# Fitting a minibinder to ribonuclease VapC

The binding site on this ribonuclease VapC, from Cyanobacteriota, mixes oily side chains with charged ones. Covering the oily groups releases water, but a charge or backbone group stripped of water needs a new partner. A binder has to meet both demands with one surface, and here a 94-residue minibinder makes the attempt.

Target sequence: MNTTHPLKEIVVDAGPIIAFFAAKDPDHAQVVKGFQQLQQAKTKIITPTPIIFEVYKWLLQKTTVGVARDALDILLEEFVAIAISRQELLELQEFIRKLPRWQGSLEDATVIATAFRFRCPVWTINYRDFSSFKALEFWIPD

Starting binder: EFSELVEFLKEKGISFSEEDTEKGEELFDSLTALEENNEFSFDSFDELKDFFSSEEASSLSASDAERAANYFFLFFKFRRFFGPERFFDFFRRR

Co-folded model of the target and the binder:
Amino acid sequence: MNTTHPLKEIVVDAGPIIAFFAAKDPDHAQVVKGFQQLQQAKTKIITPTPIIFEVYKWLLQKTTVGVARDALDILLEEFVAIAISRQELLELQEFIRKLPRWQGSLEDATVIATAFRFRCPVWTINYRDFSSFKALEFWIPD
Amino acid sequence: EFSELVEFLKEKGISFSEEDTEKGEELFDSLTALEENNEFSFDSFDELKDFFSSEEASSLSASDAERAANYFFLFFKFRRFFGPERFFDFFRRR
């Protein structure tokens, strides 16, 4: 459910970005609306750099090197990419060791860490992977 | 918007014959309808690649045909977010 308060910042994982490019994805129409809502609200879209690498690799497989490179240019212009330091990676390792039921990827763990660091909600297709973290806020397009 | 995309491609060194331009506009209109219905897919990208490499539609080198298809694909993916002028300005600097 959308709030009445302006959404200033959001962390996005790879799911919405991939569904945006893949029109046959069942979530495609929802993510197109979601990105339109974020653009209209001028929301800052934050993503950790591992997510950018994941999307680029996927585009290489699905399109051409030229499209992947040009799409990367757009993503880096439109998103705020956040680096993950060695220390942050070690902290993530400890974090997932303490969560024996966690089945998400390490890339998903970087999204969680970034959302806590910036205190903003997460936009993901895989809400089930993240829903056990009650401190996380989620954003859902209308 | 089609004429602006053609002008942009000419600036990148990709020029069409008059006949190819007419056929390209028909394709552009059909793909616009798909994009407006959230149906502009990788099949649509394949159609762009086929158009620019076909005997009937292309006076272009293989490299230029690929570049044209790539720019059309990205244009349709981002047109609702940038508008044509911002899209072209972004890639003119590159």
């Amino acid at each position: 459910m959308n709030t009445t308060h302006p959404l200033k910042e959001i962390v996005v994982d790879a799911g919405p970005i991939i569904a945006f490019f893949a029109a046959k994805d069942p979530d495609h129409a929802q993510v197109v609306k979601g990105f339109q809502q974020l653009q209209q609200a001028k929301t800052k879209i934050i993503t950790p750099t591992p997510i950018i690498f994941e999307v680029y690799k996927w585009l290489l497989q699905k399109t051409t090197v030229g499209v992947a490179r040009d799409a990367l240019d757009i993503l880096l212009e439109e998103f705020v990419a956040i680096a993950i330091s060695r220390q942050e990676l070690l902290e993530l390792q400890e974090f997932i060791r303490k969560l024996p039921r966690w089945q998400g990827s390490l890339e998903d763990a970087t999204v969680i860490a970034t959302a806590f660091r910036f205190r903003c909600p997460v936009w993901t297709i895989n809400y089930r992977d993240f829903s056990s973290f009650k401190a996380l806020e989620f954003w859902i397009p209308d | 918007e089609f004429s602006e995309l053609v002008e942009f491609l000419k600036e990148k060194g990709i020029s069409f014959s008059e006949e190819d331009t007419e056929k390209g506009e028909e394709l552009f209109d059909s793909l616009t309808a798909l994009e407006e219905n959230n149906e502009f897919s990788f099949d649509s990208f394949d159609e762009l690649k086929d158009f620019f490499s076909s005997e009937e539609a292309s006076s272009l080198s293989a490299s230029d045909a690929e570049r044209a298809a790539n720019y059309f694909f990205l244009f349709f993916k981002f047109r609702r977010f940038f508008g044509p002028e911002r899209f072209f300005d972004f890639f003119r600097r590159r």

The structures are computed rather than measured, so every effect on binding is a prediction. Each round mutates the current lead, initially the starting binder, and is judged against it.

## Round 1: E66Y, F73K, F81L and R94F

With these four mutations, the predicted hold on the target is much looser. No reliable pose emerges, so only the old contacts can guide us. Binder Phe73 packs against target Val67, Phe81 lies against the target's Phe20, Phe35, Gln36 and Gln39, and Arg94 pairs with target Asp73. Binder Glu66 only grazes the target. Putting charge on an oily contact or removing a salt bridge could each hurt, but the effects cannot be separated.

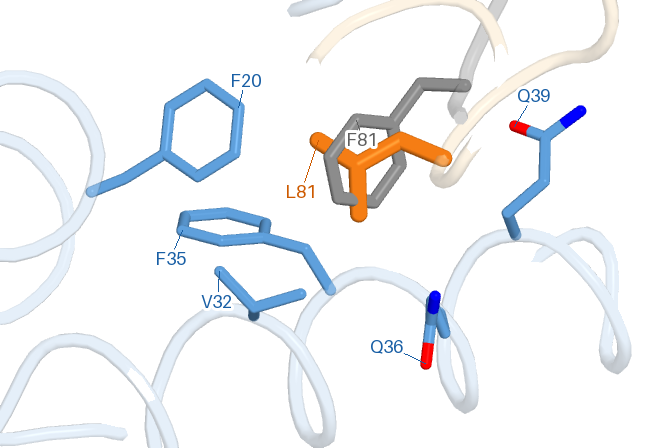
F81L near target Phe20, Phe35, Gln36 and Gln39, with the old side chain gray, the new one orange and target residues blue. Each close-up shows one of several predicted models, with close polar atoms joined by dashes; only those that persist from model to model count as bonds in the text.

## Round 2: E39D, F82M and R94K

The predicted verdict on this variant is an impaired binder. Binder position 39 stays at the margin. Met82 keeps target Ile74 but lets go of target Glu78, and Lys94 touches target Asp73 without arginine's salt bridge, perhaps because it is shorter. Hydrogen bonds from binder Lys77 to target Phe20 and from binder Phe81 to target Gln39 also disappear.

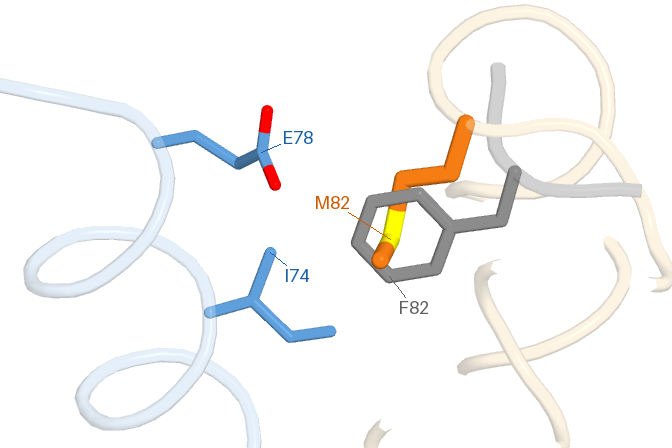
F82M beside target Ile74 and Glu78.

## Round 3: E66L, N70H and F81Y

Relative to the current lead, these mutations make the modeled interaction far weaker. Binder Leu66 finds no lasting partner. In helix 4, His70 trades asparagine's hydrogen bond to target Thr64 for one to target Asp70. Tyr81 keeps target Phe35 and bonds to target Glu78, but leaves Phe20, Gln36 and Gln39. The new polar contacts apparently do not repay what is lost.

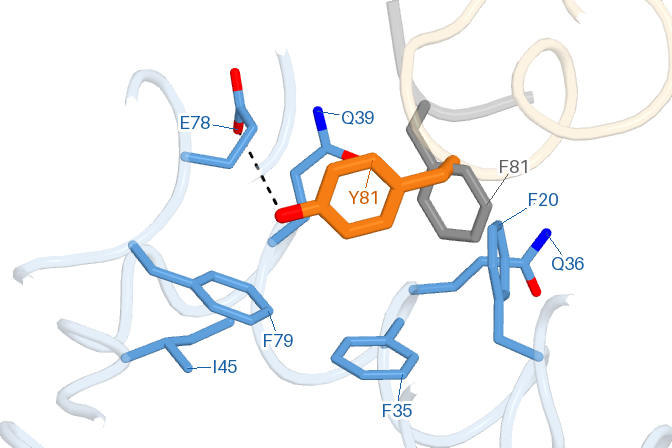
F81Y among target residues including Phe20, Phe35, Gln39 and Glu78.

## Round 4: F42Y

F42Y, applied to the starting binder, yields a much looser predicted binder. Phe42, in helix 3, nestles among the target's Phe21, Ala22, Trp58, Lys62 and Thr63. Tyrosine adds only a hydroxyl, yet the model no longer finds a convincing pose. The extra group may be hard to accommodate with the neighboring binder residues as they stand.

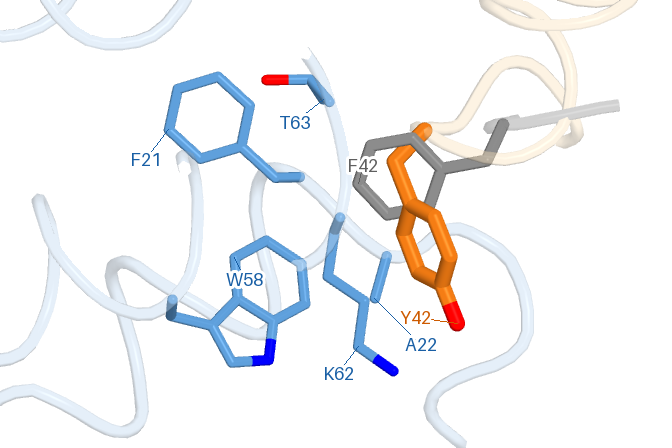
F42Y with target Phe21, Ala22, Trp58, Lys62 and Thr63.

## Round 5: N38K, K77E and F91R

This change greatly loosens the predicted hold, leaving no dependable pose. In the lead, binder Asn38 rests on target His28 and Ala29, and Phe91 covers target Asp70 and Ile74. Binder Lys77 hydrogen-bonds to the backbone of target Phe20 and Phe21. Glutamate cannot donate to backbone carbonyls as lysine does, which makes K77E a suspect, though all three mutations alter charge at the interface.

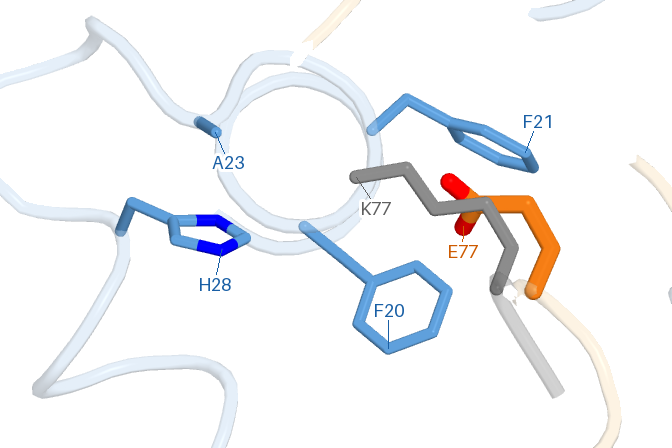
K77E near target Phe20, Phe21, Ala23 and His28, with the variant laid onto the earlier design's pose.

## Round 6: N38G

The verdict for N38G is a badly impaired binder in the model, with no trustworthy pose. Glycine removes the side chain at a position touching target His28 and Ala29, and makes the binder's loop more flexible. That modest contact hardly explains so large an effect, so loop shape may matter too.

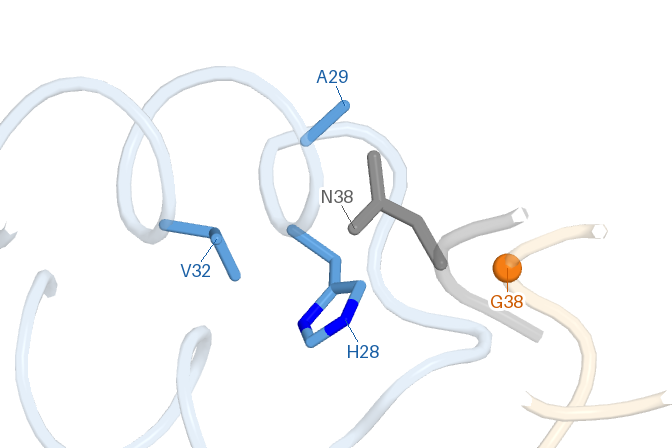
N38G beside target His28, Ala29 and Val32.

## Round 7: F73I

Compared with the current lead, F73I makes the predicted interaction much weaker, and the pose becomes uncertain. Binder Phe73 reaches from helix 4 to target Val67. Isoleucine is also oily, but it is shorter and branches close to the backbone, which suits helices less well. Hydrophobicity alone seems insufficient here.

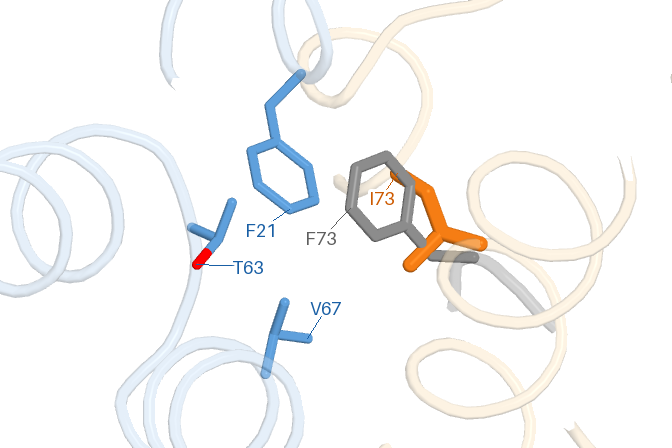
F73I with target Phe21, Thr63 and Val67.

## Round 8: F91H

F91H yields a far looser binder in the prediction, again without a settled pose. Phe91, in binder helix 5, packs against target Asp70 and Ile74. Histidine keeps a flat ring but adds polar nitrogens, which probably make it a poor cover for the isoleucine.

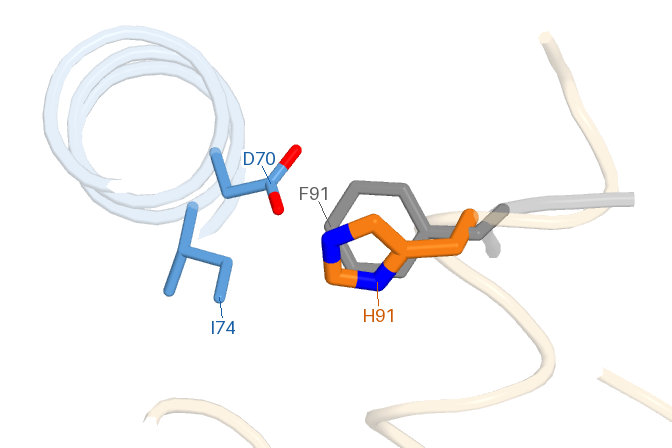
F91H beside target Asp70 and Ile74.

## Round 9: F81V

With F81V, the predicted hold on the target is tighter. Valine in this binder loop still packs on target Phe20, Phe35 and Gln39, while giving up the Gln36 contact and the backbone bond to Gln39. Other binder residues gain: Lys77 packs on target Phe20, the Arg80 backbone bonds to target Gln36, and Arg86 bonds to target Gln39. The smaller side chain plausibly lets its neighbors settle closer. This variant becomes the current lead.

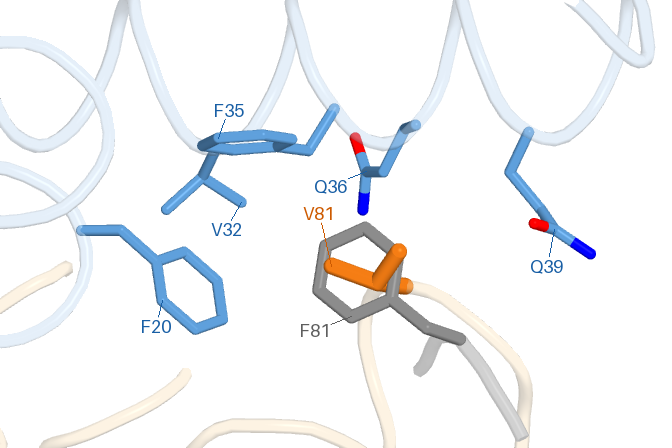
F81V with target Phe20, Val32, Phe35, Gln36 and Gln39.

## Round 10: F42Y

On the Val81 lead, the predicted verdict for F42Y is a severely impaired binder. Tyr42 keeps target Ala22, Trp58 and Lys62 and forms a backbone-to-backbone hydrogen bond with target Phe21, but loses Thr63. Binder Phe45 also leaves target Thr63, binder Asn70 loses its bond to target Thr64, and binder Ser41 shifts from target Lys24 to Ala23. The hydroxyl seems to displace the surrounding segment.

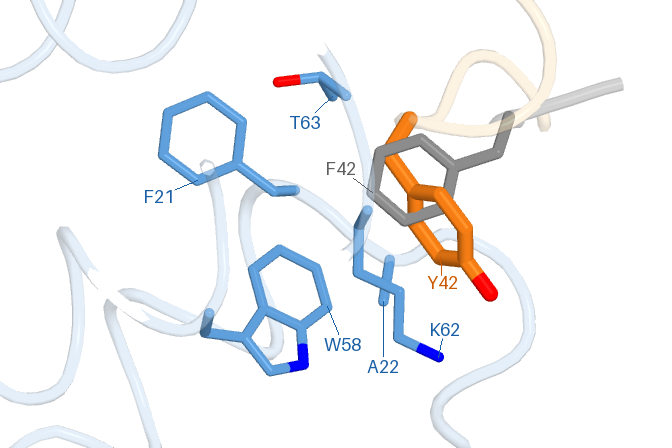
F42Y among target Phe21, Ala22, Trp58, Lys62 and Thr63.

## Round 11: F42Y, N70D and P84A

Relative to the current lead, this trio makes the computed interaction far weaker. Tyr42 again exchanges target Thr63 for the backbone bond. Binder Asp70 preserves the bond to target Thr64, and Ala84, like the proline, makes no lasting contact. Binder Ser41 slips off target Lys24, and binder Lys77 loses its bond to target Phe21. Keeping the Thr64 bond is evidently not enough to rescue tyrosine.

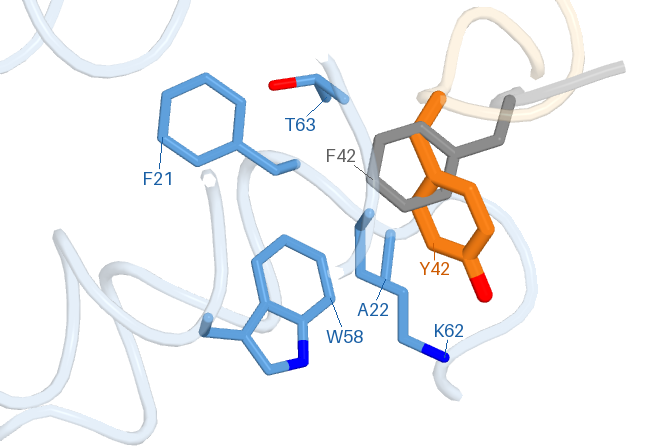
F42Y beside target Phe21, Ala22, Trp58, Lys62 and Thr63.

## Round 12: E22K, D43E, F45L and R80E

Together these mutations yield a much looser predicted binder. Binder position 22 stays off the interface. Glu43 retains the salt bridge to target Lys24, and Glu80 keeps the backbone bond to target Gln36 while adding Val32. The smaller Leu45 holds target Thr63 and Val67 but not Thr64. Binder Asn38, Ser41 and Lys77 also shed contacts, so no single cause stands out.

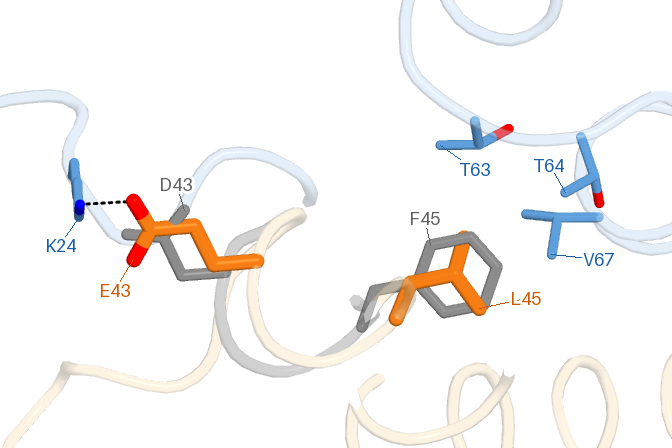
F45L and D43E with target Lys24, Thr63, Thr64 and Val67.

## Round 13: T21I, F82M and F91M

This change tightens the predicted hold. Binder position 21 has no steady target contact before or after. Met82 moves from target Ile74 to Glu78, while Met91 keeps target Asp70 and Ile74, and binder Phe87 joins it on Ile74. Some contacts go, including a salt bridge from binder Arg93 to target Glu77.

Methionine is nonpolar, unlike histidine, and its flexibility may allow useful repacking, although no mutation can claim the credit alone. All three pass into the current lead.

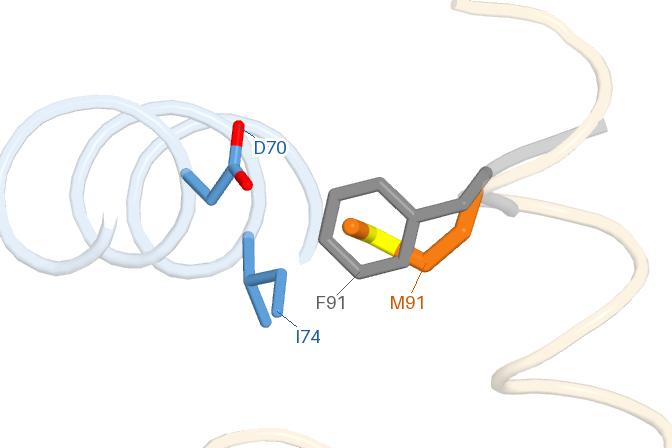
F91M beside target Asp70 and Ile74.

## Round 14: E39D, F40Y and F78H

The modeled verdict here is a greatly impaired binder with no reliable pose. Binder Glu39 and Phe40 only brush target Ala23, whereas Phe78 packs against the target's Phe20, Phe21 and Ile74. A polar histidine in that oily cluster is the likeliest culprit, though it is not tested alone.

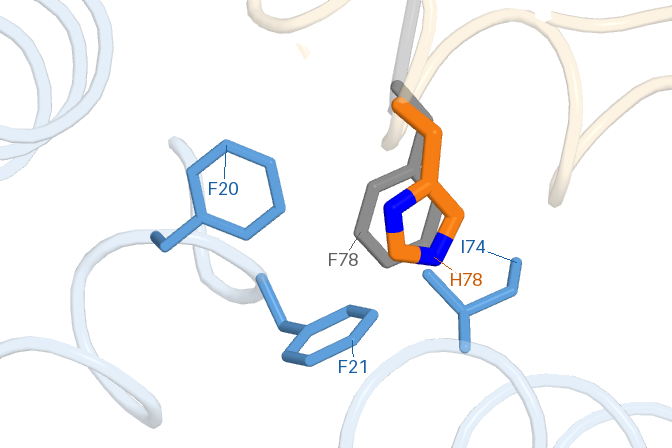
F78H near target Phe20, Phe21 and Ile74, with the variant laid onto the earlier design's pose.

## Round 15: E39R, D43Y, F73L and V81F

Against the current lead, these mutations make the predicted interaction far weaker, and no clear pose remains. Besides reversing a peripheral charge at binder position 39, they remove the acid paired with target Lys24 and the ring lying on target Thr63 and Val67. They also undo the favorable valine beside target Phe20 and Phe35. Several could contribute.

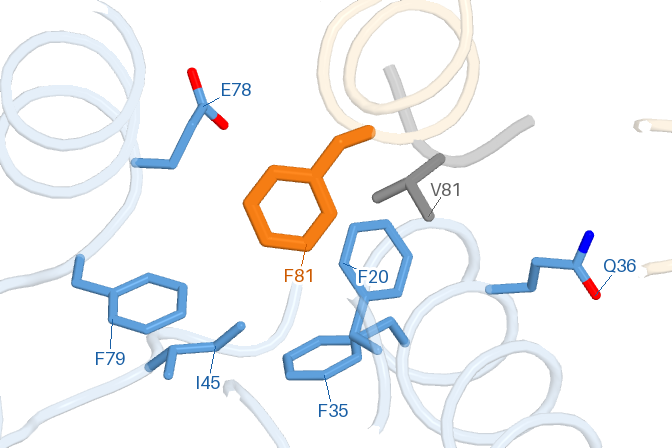
V81F among target residues including Phe20, Phe35 and Gln36.

## Round 16: F42Y, D43S and R80Y

Applied together, these yield a much looser binder in the model. Tyr42 makes its backbone bond to target Phe21 and loses Thr63. Short, neutral Ser43 gives up the salt bridge to target Lys24 and finds no replacement. Tyr80 loses the backbone bond to target Gln36 and only skims Gln39. Polar anchors thus vanish from two separate parts of the interface.

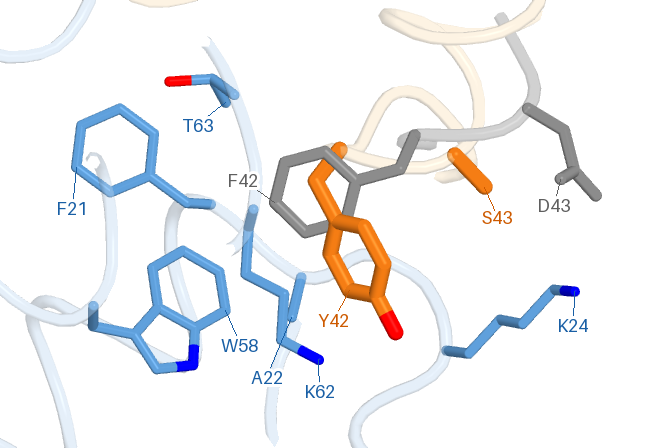
F42Y and D43S with target Phe21, Ala22, Lys24, Trp58, Lys62 and Thr63.

## Round 17: F42Y

With F42Y alone on the methionine-bearing lead, the predicted hold is far looser. Tyr42 again gains the target Phe21 backbone and drops Thr63. Binder Ser41 slides from target Lys24 to Ala22 and Ala23, binder Phe73 reaches target Phe21, and binder Lys77 loses its bond to that residue. The rearrangement appears costly in this setting, though the contacts do not show why it costs so much.

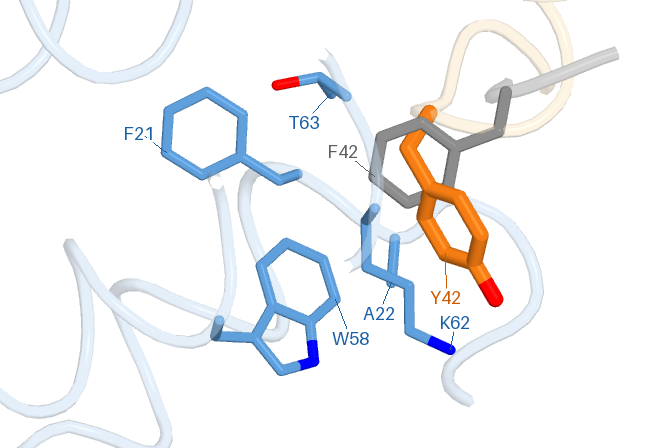
F42Y against target Phe21, Ala22, Trp58, Lys62 and Thr63.

## Round 18: S41G, F42Y, D43E and R80V

The predicted verdict on this variant is an improved binder. Tyr42 makes the same contacts as in round 17, but its neighbors differ. Gly41 leaves target Lys24 and barely meets the surface. Glu43 replaces aspartate's salt bridge with packing along target Ala22, Ala23 and Lys24 and hydrogen bonds to the backbone of the latter two. Val80 keeps the backbone bond to target Gln36 and adds packing on Phe20.

Binder Lys77 still loses its bond to target Phe21, so that loss alone cannot explain the earlier setbacks. Glycine may give the loop room for tyrosine while the longer glutamate reaches the target backbone. This remains an inference, since Glu43 makes no such bonds in round 12 and Val80 may contribute independently. All four mutations are carried forward.

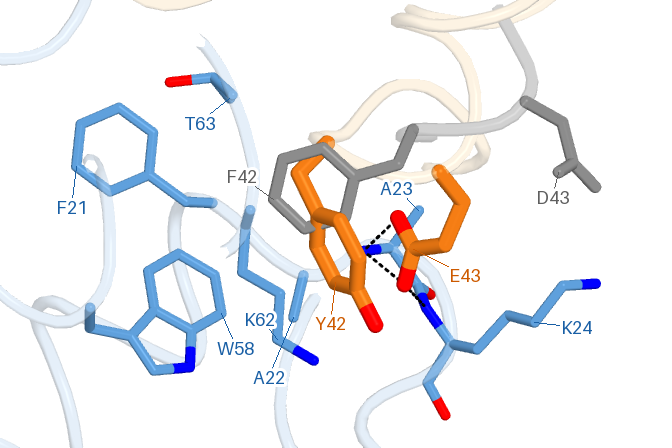
F42Y and D43E with target Phe21, Ala22, Ala23, Lys24, Trp58, Lys62 and Thr63.

## The resulting design

The best design overall comes from round 18 and carries T21I, S41G, F42Y, D43E, R80V, F81V, F82M and F91M. Its modeled interface is confident, and it is predicted to bind far better than the starting binder.

Final binder: EFSELVEFLKEKGISFSEEDIEKGEELFDSLTALEENNEFGYESFDELKDFFSSEEASSLSASDAERAANYFFLFFKFRVVMGPERFFDFMRRR

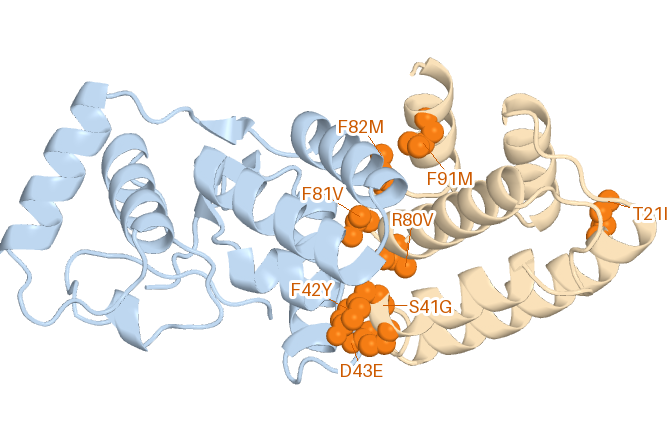
The whole final complex, with the target pale blue, the binder pale orange and side chains that differ from the start as orange spheres.

## What this target wants from a binder

The predictions favor nonpolar cover for the target's Phe20, Phe21, Phe35, Val67 and Ile74, with shape chosen position by position. On the binder, that means phenylalanine at 45, 73 and 78, compact valine at 81, and room for valine at 80 and methionine at 82 and 91. Phe87 and Phe90 complete the packing on target Ile74.

Around this core, the favored designs keep binder Asn38 against target Ala29, Asn70 bonded to target Thr64, and Lys77 bonded to the target's Phe20 backbone. Binder Arg86 and Arg94 meet the target's acidic Glu78, Asp70 and Asp73, and an acid at binder position 43 engages the loop around target Lys24. Position 42 carries an aromatic ring against target Trp58, with tyrosine favored only in the company of Gly41, Glu43 and Val80.

The clearest substitutions to avoid are glycine at 38, isoleucine at 73, histidine at 91 and tyrosine at 42 on its own. Histidine at 78 and an acid at 77 also look unfavorable, though that evidence comes only from combined mutations.